The target was the YlxP-like protein from Myxococcota.

Target sequence: MVVGVCRIVLALPSVDSLKGKRSIVRRIVDRVRHKFNAAIAEVAEMDAHRRAVLGFAVVSNDARHANSMVDTIVSFVSSATEALVIDRSMEIVHLEDHFGGGLDAAIDRSYDEPGEDDDDGR

Starting nanobody, numbered sequentially along its chain: QVQLQESGGGLVQPGGSLRLSCAASGSISSFMFAGWYRQPPGKQREWVATIFSDGDTDYADSVKGRFAISRDNAKNTVYLQMNDLKPEDTAVYYCNALRGGRVSWGQGTQVTVSS

In silico complex, binder last:
């Protein structure tokens, strides 16, 4: 099992109050949850009215598919809502690859290779 | 990569109606979403409406109840029906779509709402 985890920073240039921010963020979060089958929440900078920090996760059996889902959600937020994506970071986590044996120190936050470990013989 | 072409813009009286079209050069059956943005004179481009591949829709608050986004997969076209038009709806309207992880934009069509 793989989990694609992404943190995005949004600019909300037309917002002038926390109430206005919460309305827009709520709409984005609700749409992502329902359309993309993703867990998503605002995770930082709760008191900033012109910025929001969202965290989201997607689950897949394939790292390449998880990457594609993350990219699709980021594209939706940046191209189909009021928000401007000004920063993002992403990580692919392999949970069924004996993760407790230690993490590979070479994990690249900007790009991850597709998981090649198959599910046979596990 | 999809080429997008808007049409249907023009001059209309307040309270009038107009339908914009966004024709795609390829199949729209594989897009994840398509939508409309507008850029008012001297302002930043702003989101108007989105339609998803399953036909579900979403709208900016300023246009809810007045505008309707739709699509015709057989014609590879996305529409924006604009009713009860107001002077503040004056803008260049752009369509976009996501296919294969890439967002494509049209060239824009001018809508002017004036008496």
């Amino acid at each position: 099992m793989v989990v694609g985890v992404c943190r995005i920073v949004l600019a909300l240039p037309s917002v002038d109050s926390l109430k206005g921010k919460r309305s827009i963020v709520r709409r984005i979060v609700d749409r992502v949850r329902h359309k993309f089958n993703a867990a998503i929440a605002e995770v930082a900078e709760m008191d900033a009215h012109r910025r929001a920090v969202l965290g989201f996760a997607v689950v897949s059996n394939d790292a390449r598919h998880a990457n594609s889902m993350v990219d699709t959600i980021v594209s939706f937020v940046s191209s189909a809502t009021e928000a401007l994506v000004i920063d993002r970071s992403m990580e692919i986590v392999h949970l069924e690859d004996h993760f407790g044996g230690g993490l590979d120190a070479a994990i690249d936050r900007s790009y991850d290779e597709p998981g090649e470990d198959d599910d046979d013989g596990r | 990569q999809v080429q997008l072409q808007e049409s249907g813009g023009g001059l209309v009286q307040p309270g009038g109606s107009l339908r914009l079209s966004c024709a795609a050069s390829g199949s729209i059956s594989s897009f994840m979403f398509a939508g409309w943005y507008r850029q008012p004179p001297g302002k930043q481009r702003e989101w108007v409406a989105t339609i998803f591949s399953d036909g579900d829709t979403d709208y900016a608050d300023s246009v809810k109840g007045r505008f309707a986004i739709s699509r015709d997969n057989a014609k590879n076209t996305v529409y924006l029906q604009m009713n009860d038009l107001k002077p503040e709806d004056t803008a260049v309207y752009y369509c976009n779509a996501l296919r294969g992880g890439r967002v494509s934009w049209g060239q824009g069509t001018q809508v002017t709402v004036s008496s």

All structures and effects on binding described here were predicted by computation, and none was measured in a laboratory.

## Design 1: T50L/T57Y

The paired CDR2 changes T50L/T57Y made predicted binding much weaker than in the parent, the starting nanobody. Binder T50 had packed against target A80 and hydrogen-bonded to its backbone, while the backbone of binder T57 had bonded to target R31. The variant could not be placed reliably on the target. Leucine lacks threonine's hydroxyl and both new side chains are bulkier, but neither change could be blamed individually.

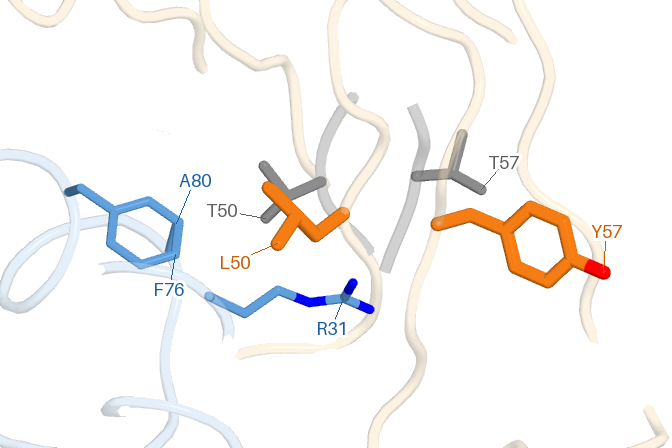
T50L/T57Y is shown near target R31, F76 and A80, with old side chains in gray, new ones in orange and target residues in blue. Dashes in these pictures mark polar contacts in a single prediction; a bond that most other predictions lack is treated as absent in the text.

## Design 2: F52A

With F52A in CDR2, the nanobody was expected to be a much weaker binder. The parent's ring had rested against target F36 and F76 and against R31 and K35, whose long hydrocarbon stems also offer packing surface. Alanine's single methyl group cannot span such a patch, which probably explains why no dependable complex emerged.

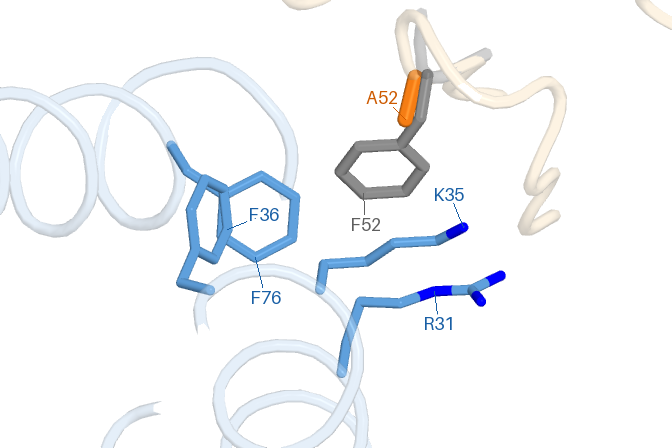
F52A is overlaid on the parent's pose beside target R31, K35, F36 and F76.

## Design 3: F33L

Predicted binding was far weaker after the CDR1 change F33L. Binder F33 had covered target S75, F76, S79 and A80, where a helix gives way to a loop, and without it the binding position became uncertain. Leucine is also hydrophobic, so the result suggested that the size or flat shape of the ring mattered.

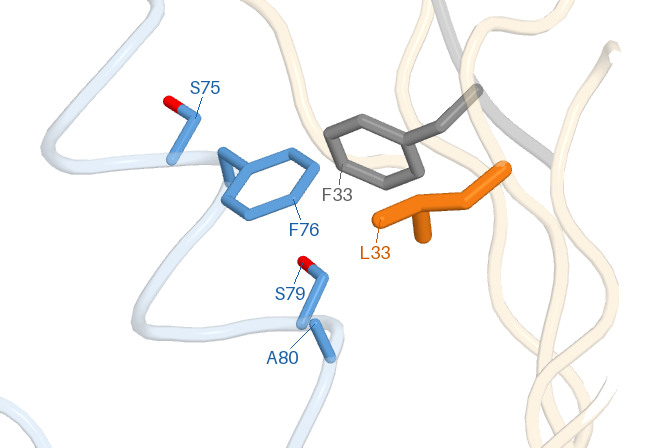
F33L is shown with target S75, F76, S79 and A80.

## Design 4: D56K

Reversing a CDR2 charge with D56K gave much weaker predicted binding. The aspartate had formed salt bridges with target R31 and K35. No clear binding mode was found for the variant, plausibly because lysine removed both attractions and brought a positive charge to an already positive surface.

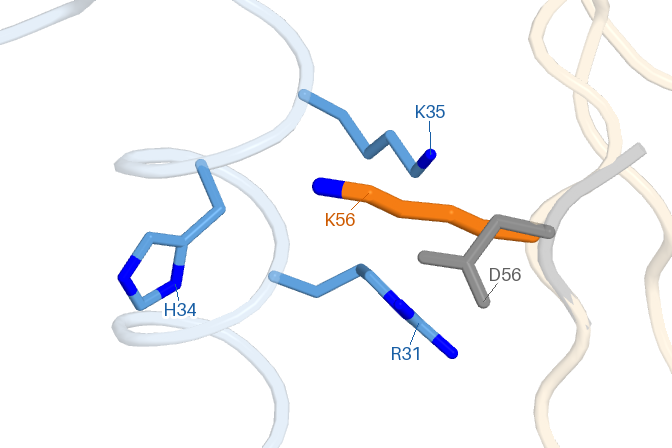
D56K is superimposed on the parent's pose near target R31, H34 and K35.

## Design 5: F33R/D58G

The F33R/D58G variant was expected to bind far more weakly than the parent. It put a charge where binder F33 had packed around target F76, and removed the CDR2 side chain that had packed and formed a salt bridge with target R31. Either loss might have accounted for the lack of a convincing complex.

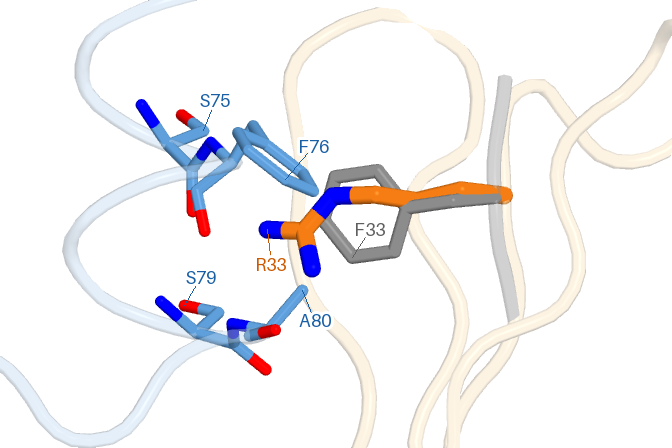
F33R is laid onto the parent's pose with target S75, F76, S79 and A80.

## Design 6: G101D

In CDR3, G101D led to much weaker predicted binding. The glycine had only grazed target S75, so its contacts did not explain why the variant had no well-defined placement. The loop may have been unable to accommodate aspartate's charge or bulk.

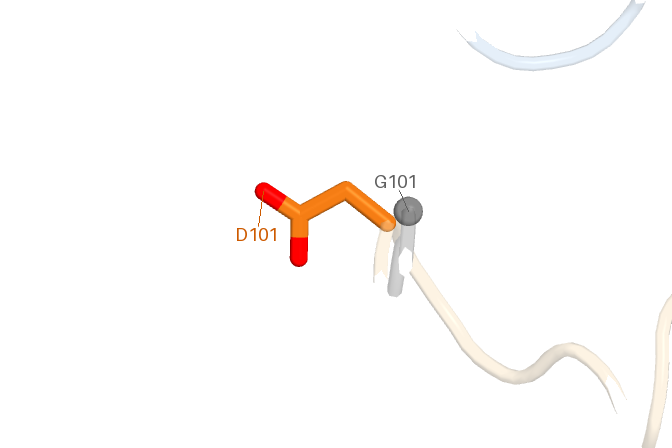
G101D is overlaid on the parent's pose, with no target residue near enough to be drawn.

## Design 7: F33L/D54E

The combination F33L/D54E also made predicted binding far weaker. In the parent, F33 had packed on the end of the target helix and D54, in CDR2, had paired with target K35; the variant's contacts could not be assigned. Since F33L alone had been very damaging, little could be learned about lengthening the acid at position 54. The starting nanobody remained the parent.

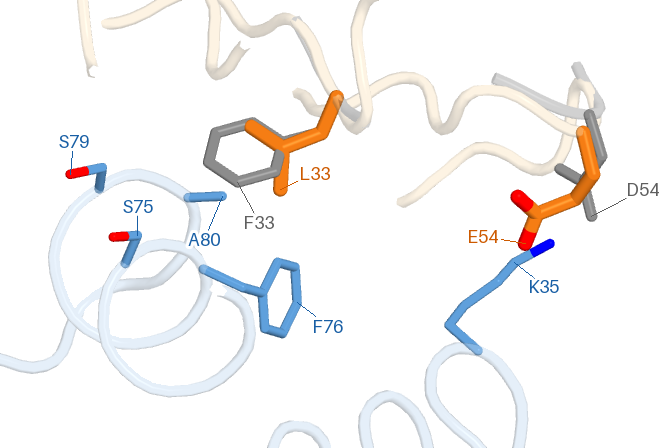
F33L/D54E is placed on the parent's pose beside target K35, S75, F76, S79 and A80.

## Design 8: S53D/G101S

With S53D/G101S, predicted binding became much stronger. In CDR2, S53 had made no steady contact, whereas D53 lightly touched target K35, adding negative charge near that basic residue. In CDR3, the glancing contact of G101 with target S75 became a hydrogen bond from the backbone of S101.

Elsewhere, framework Y37 traded a hydrogen bond to the backbone of target S79 for one to that of S78. Binder M32 stopped packing on target T72, as did binder D58 on target R31. Better charge matching and the new CDR3 bond may both have helped, but their effects were not separated. Both changes were carried forward in the new parent.

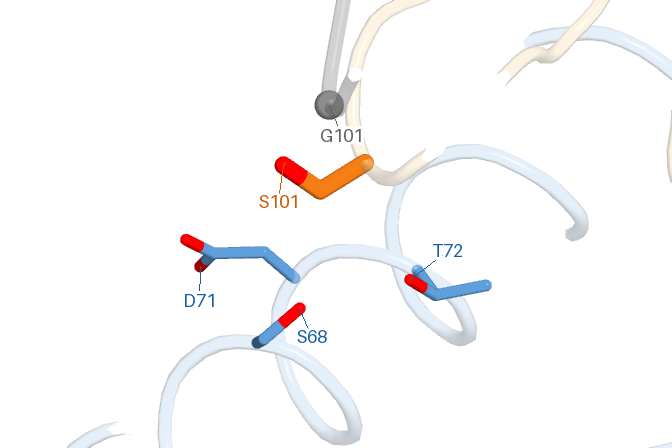
G101S is shown with target S68, D71 and T72.

## Design 9: F52V

F52V was expected to give a weaker binder than the new parent. Phenylalanine had reached target R31, K35 and F76, but valine reached only K35. Binder D56 lost its salt bridge to target R31, and framework W47 its packing on target R27. New contacts from binder D58 to target R31 and binder D61 to target R27 apparently did not make up for the missing ring.

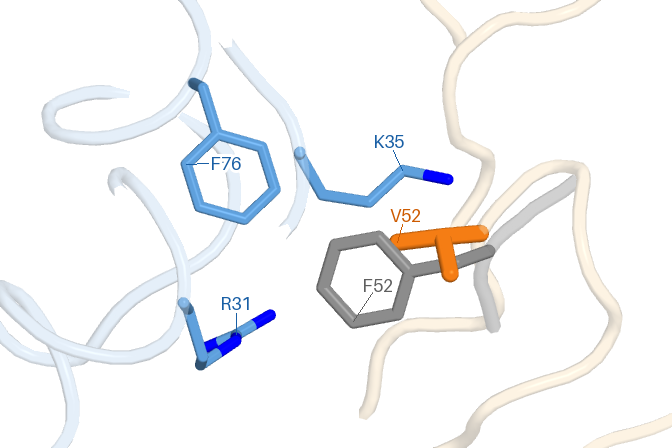
F52V is shown beside target R31, K35 and F76.

## Design 10: F33L

Repeated in the S53D/G101S parent, F33L made predicted binding weaker. Leucine touched the same target residues as phenylalanine: F76, S79 and A80. However, binder Y37 lost its packing on target S79 and its hydrogen bonds to the backbone of A80 and T81, although binder M32, F52 and D58 gained contacts. The ring may therefore have helped seat the target loop against the framework, showing how a change can keep its own contacts yet disturb a neighbor's.

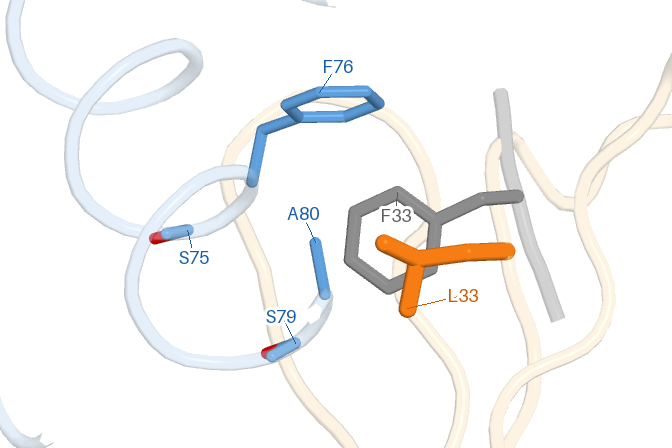
F33L appears among target S75, F76, S79 and A80.

## Design 11: D58Y

Predicted binding was much weaker with D58Y. The parent's aspartate had made a salt bridge with target R31, and the variant yielded no trustworthy arrangement of the two proteins. Tyrosine is neutral and much larger, so lost charge pairing, crowding or both could have been responsible.

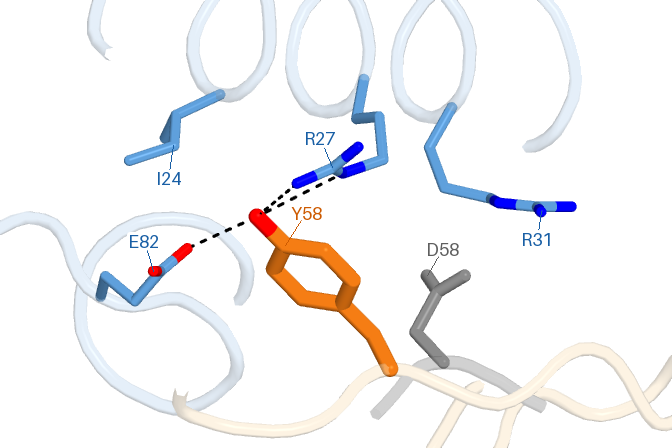
D58Y is shown near target I24, R27, R31 and E82.

## Design 12: M32L

The CDR1 change M32L was expected to produce a stronger binder. Methionine and leucine both packed against target F36, so the contacts did not explain the gain. Leucine has fewer rotatable bonds and may have given up less freedom on settling against the ring. The change was kept, making M32L/S53D/G101S the parent.

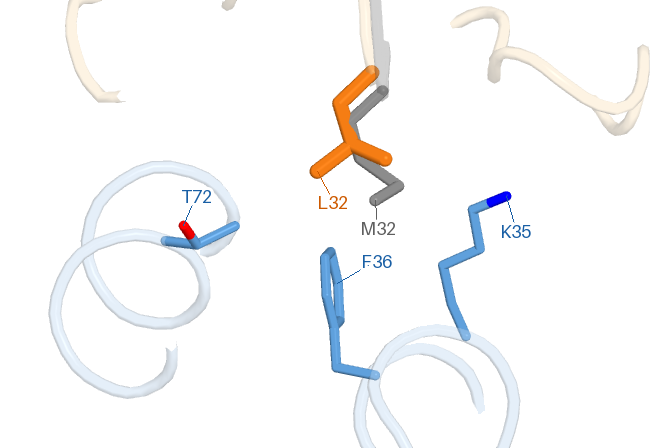
M32L is shown with target K35, F36 and T72.

## Design 13: F33V/F52Y

Changing both interface phenylalanines through F33V/F52Y left predicted binding far weaker. Binder F33 had contacted target S75, F76, S79 and A80, and binder F52 had contacted target R31, K35 and F76. The variant could not be positioned with confidence. A penalty for the small valine would agree with the F33L results, while the effect of tyrosine's added hydroxyl remained unknown.

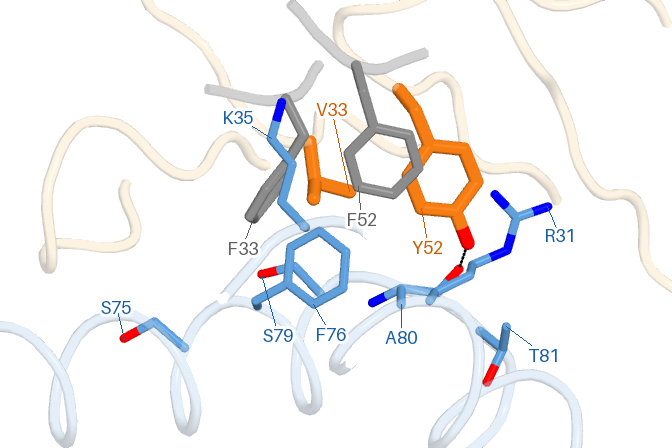
F33V/F52Y is shown among target R31, K35, S75, F76, S79, A80 and T81.

## Design 14: D58N/V103R

A nanobody carrying D58N/V103R was expected to be a much weaker binder. Binder D58 had packed on target R27 and paired with R31, while binder V103, in CDR3, had rested on target S79. Asparagine keeps aspartate's approximate shape without its charge, and arginine adds bulk and positive charge. Either could have contributed to the absence of a reliable binding mode.

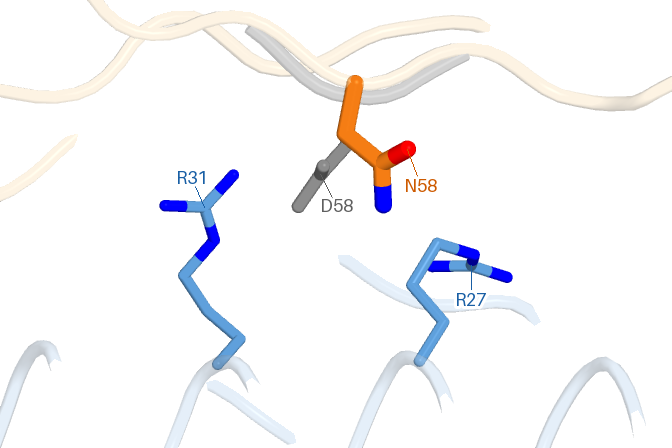
D58N is overlaid on the parent's pose next to target R27 and R31.

## Design 15: F52E/D58Q

F52E/D58Q resulted in weaker predicted binding. Binder E52 formed salt bridges with target R31 and K35 and still packed on K35 and F76. Binder Q58, however, only packed against target R31, where D58 had formed a salt bridge. Binder D56 also lost its bridge to that arginine, and W47 lost its packing on target R27. The new ion pairs thus seemed to replace existing ones, at the cost of an aromatic surface.

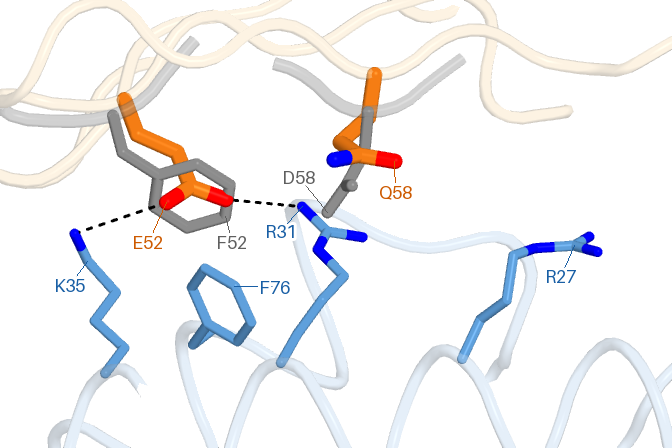
F52E/D58Q is shown beside target R27, R31, K35 and F76.

## Design 16: L32Q/D56L

After L32Q/D56L, the nanobody was expected to bind more weakly than the parent. Binder L32 had packed on target F36, whereas the polar Q32 only brushed F36 and T72. Binder L56 lay against target R31 but could not reproduce aspartate's salt bridge. Each change plausibly worsened the chemical match, though their shares of the loss were unresolved.

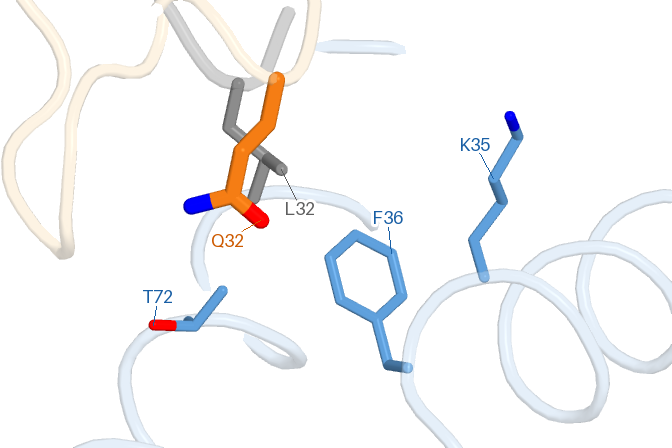
L32Q is shown near target K35, F36 and T72.

## What the predictions favor

The best nanobody overall was design 12, carrying M32L/S53D/G101S. Its interface was modelled with confidence, and its predicted binding was much stronger than that of the starting sequence.

Final sequence: QVQLQESGGGLVQPGGSLRLSCAASGSISSFLFAGWYRQPPGKQREWVATIFDDGDTDYADSVKGRFAISRDNAKNTVYLQMNDLKPEDTAVYYCNALRGSRVSWGQGTQVTVSS

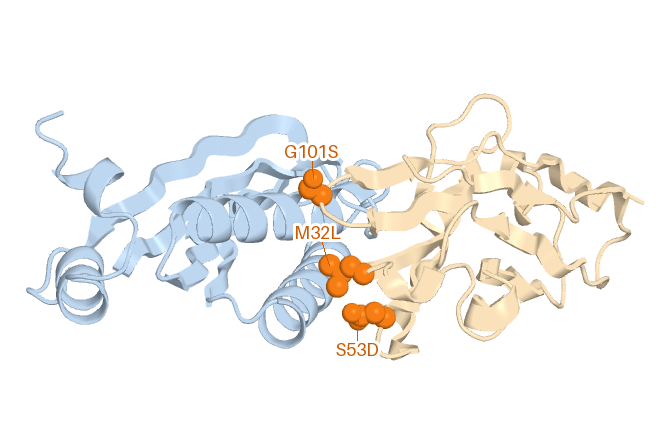
The whole final complex is shown with the target in pale blue, the binder in pale orange and the side chains changed by M32L/S53D/G101S as orange spheres.

The predictions favored an aromatic center bordered by acids. Binder F33 and F52 both packed on target F76, with L32 covering target F36 nearby. In CDR2, D53 and D54 formed salt bridges with target K35 in the final model, while D56 and D58 paired with target R31.

The target backbone from S78 to T81 made hydrogen bonds with binder Y37, W47, T50 and N96, and binder V103 packed on target S79. None of these binder residues was changed alone, so the case for keeping them rested mainly on their modelled contacts. Serine at binder position 101 was favored in combination with D53.

For this target, the predictions favored keeping phenylalanine at binder positions 33 and 52, leucine at 32, negative charges facing the basic helix, and hydrogen-bond donors facing the exposed backbone. They argued against smaller or charged replacements for either ring, aspartate at 101, and neutral or positive side chains in place of the acids at 56 and 58.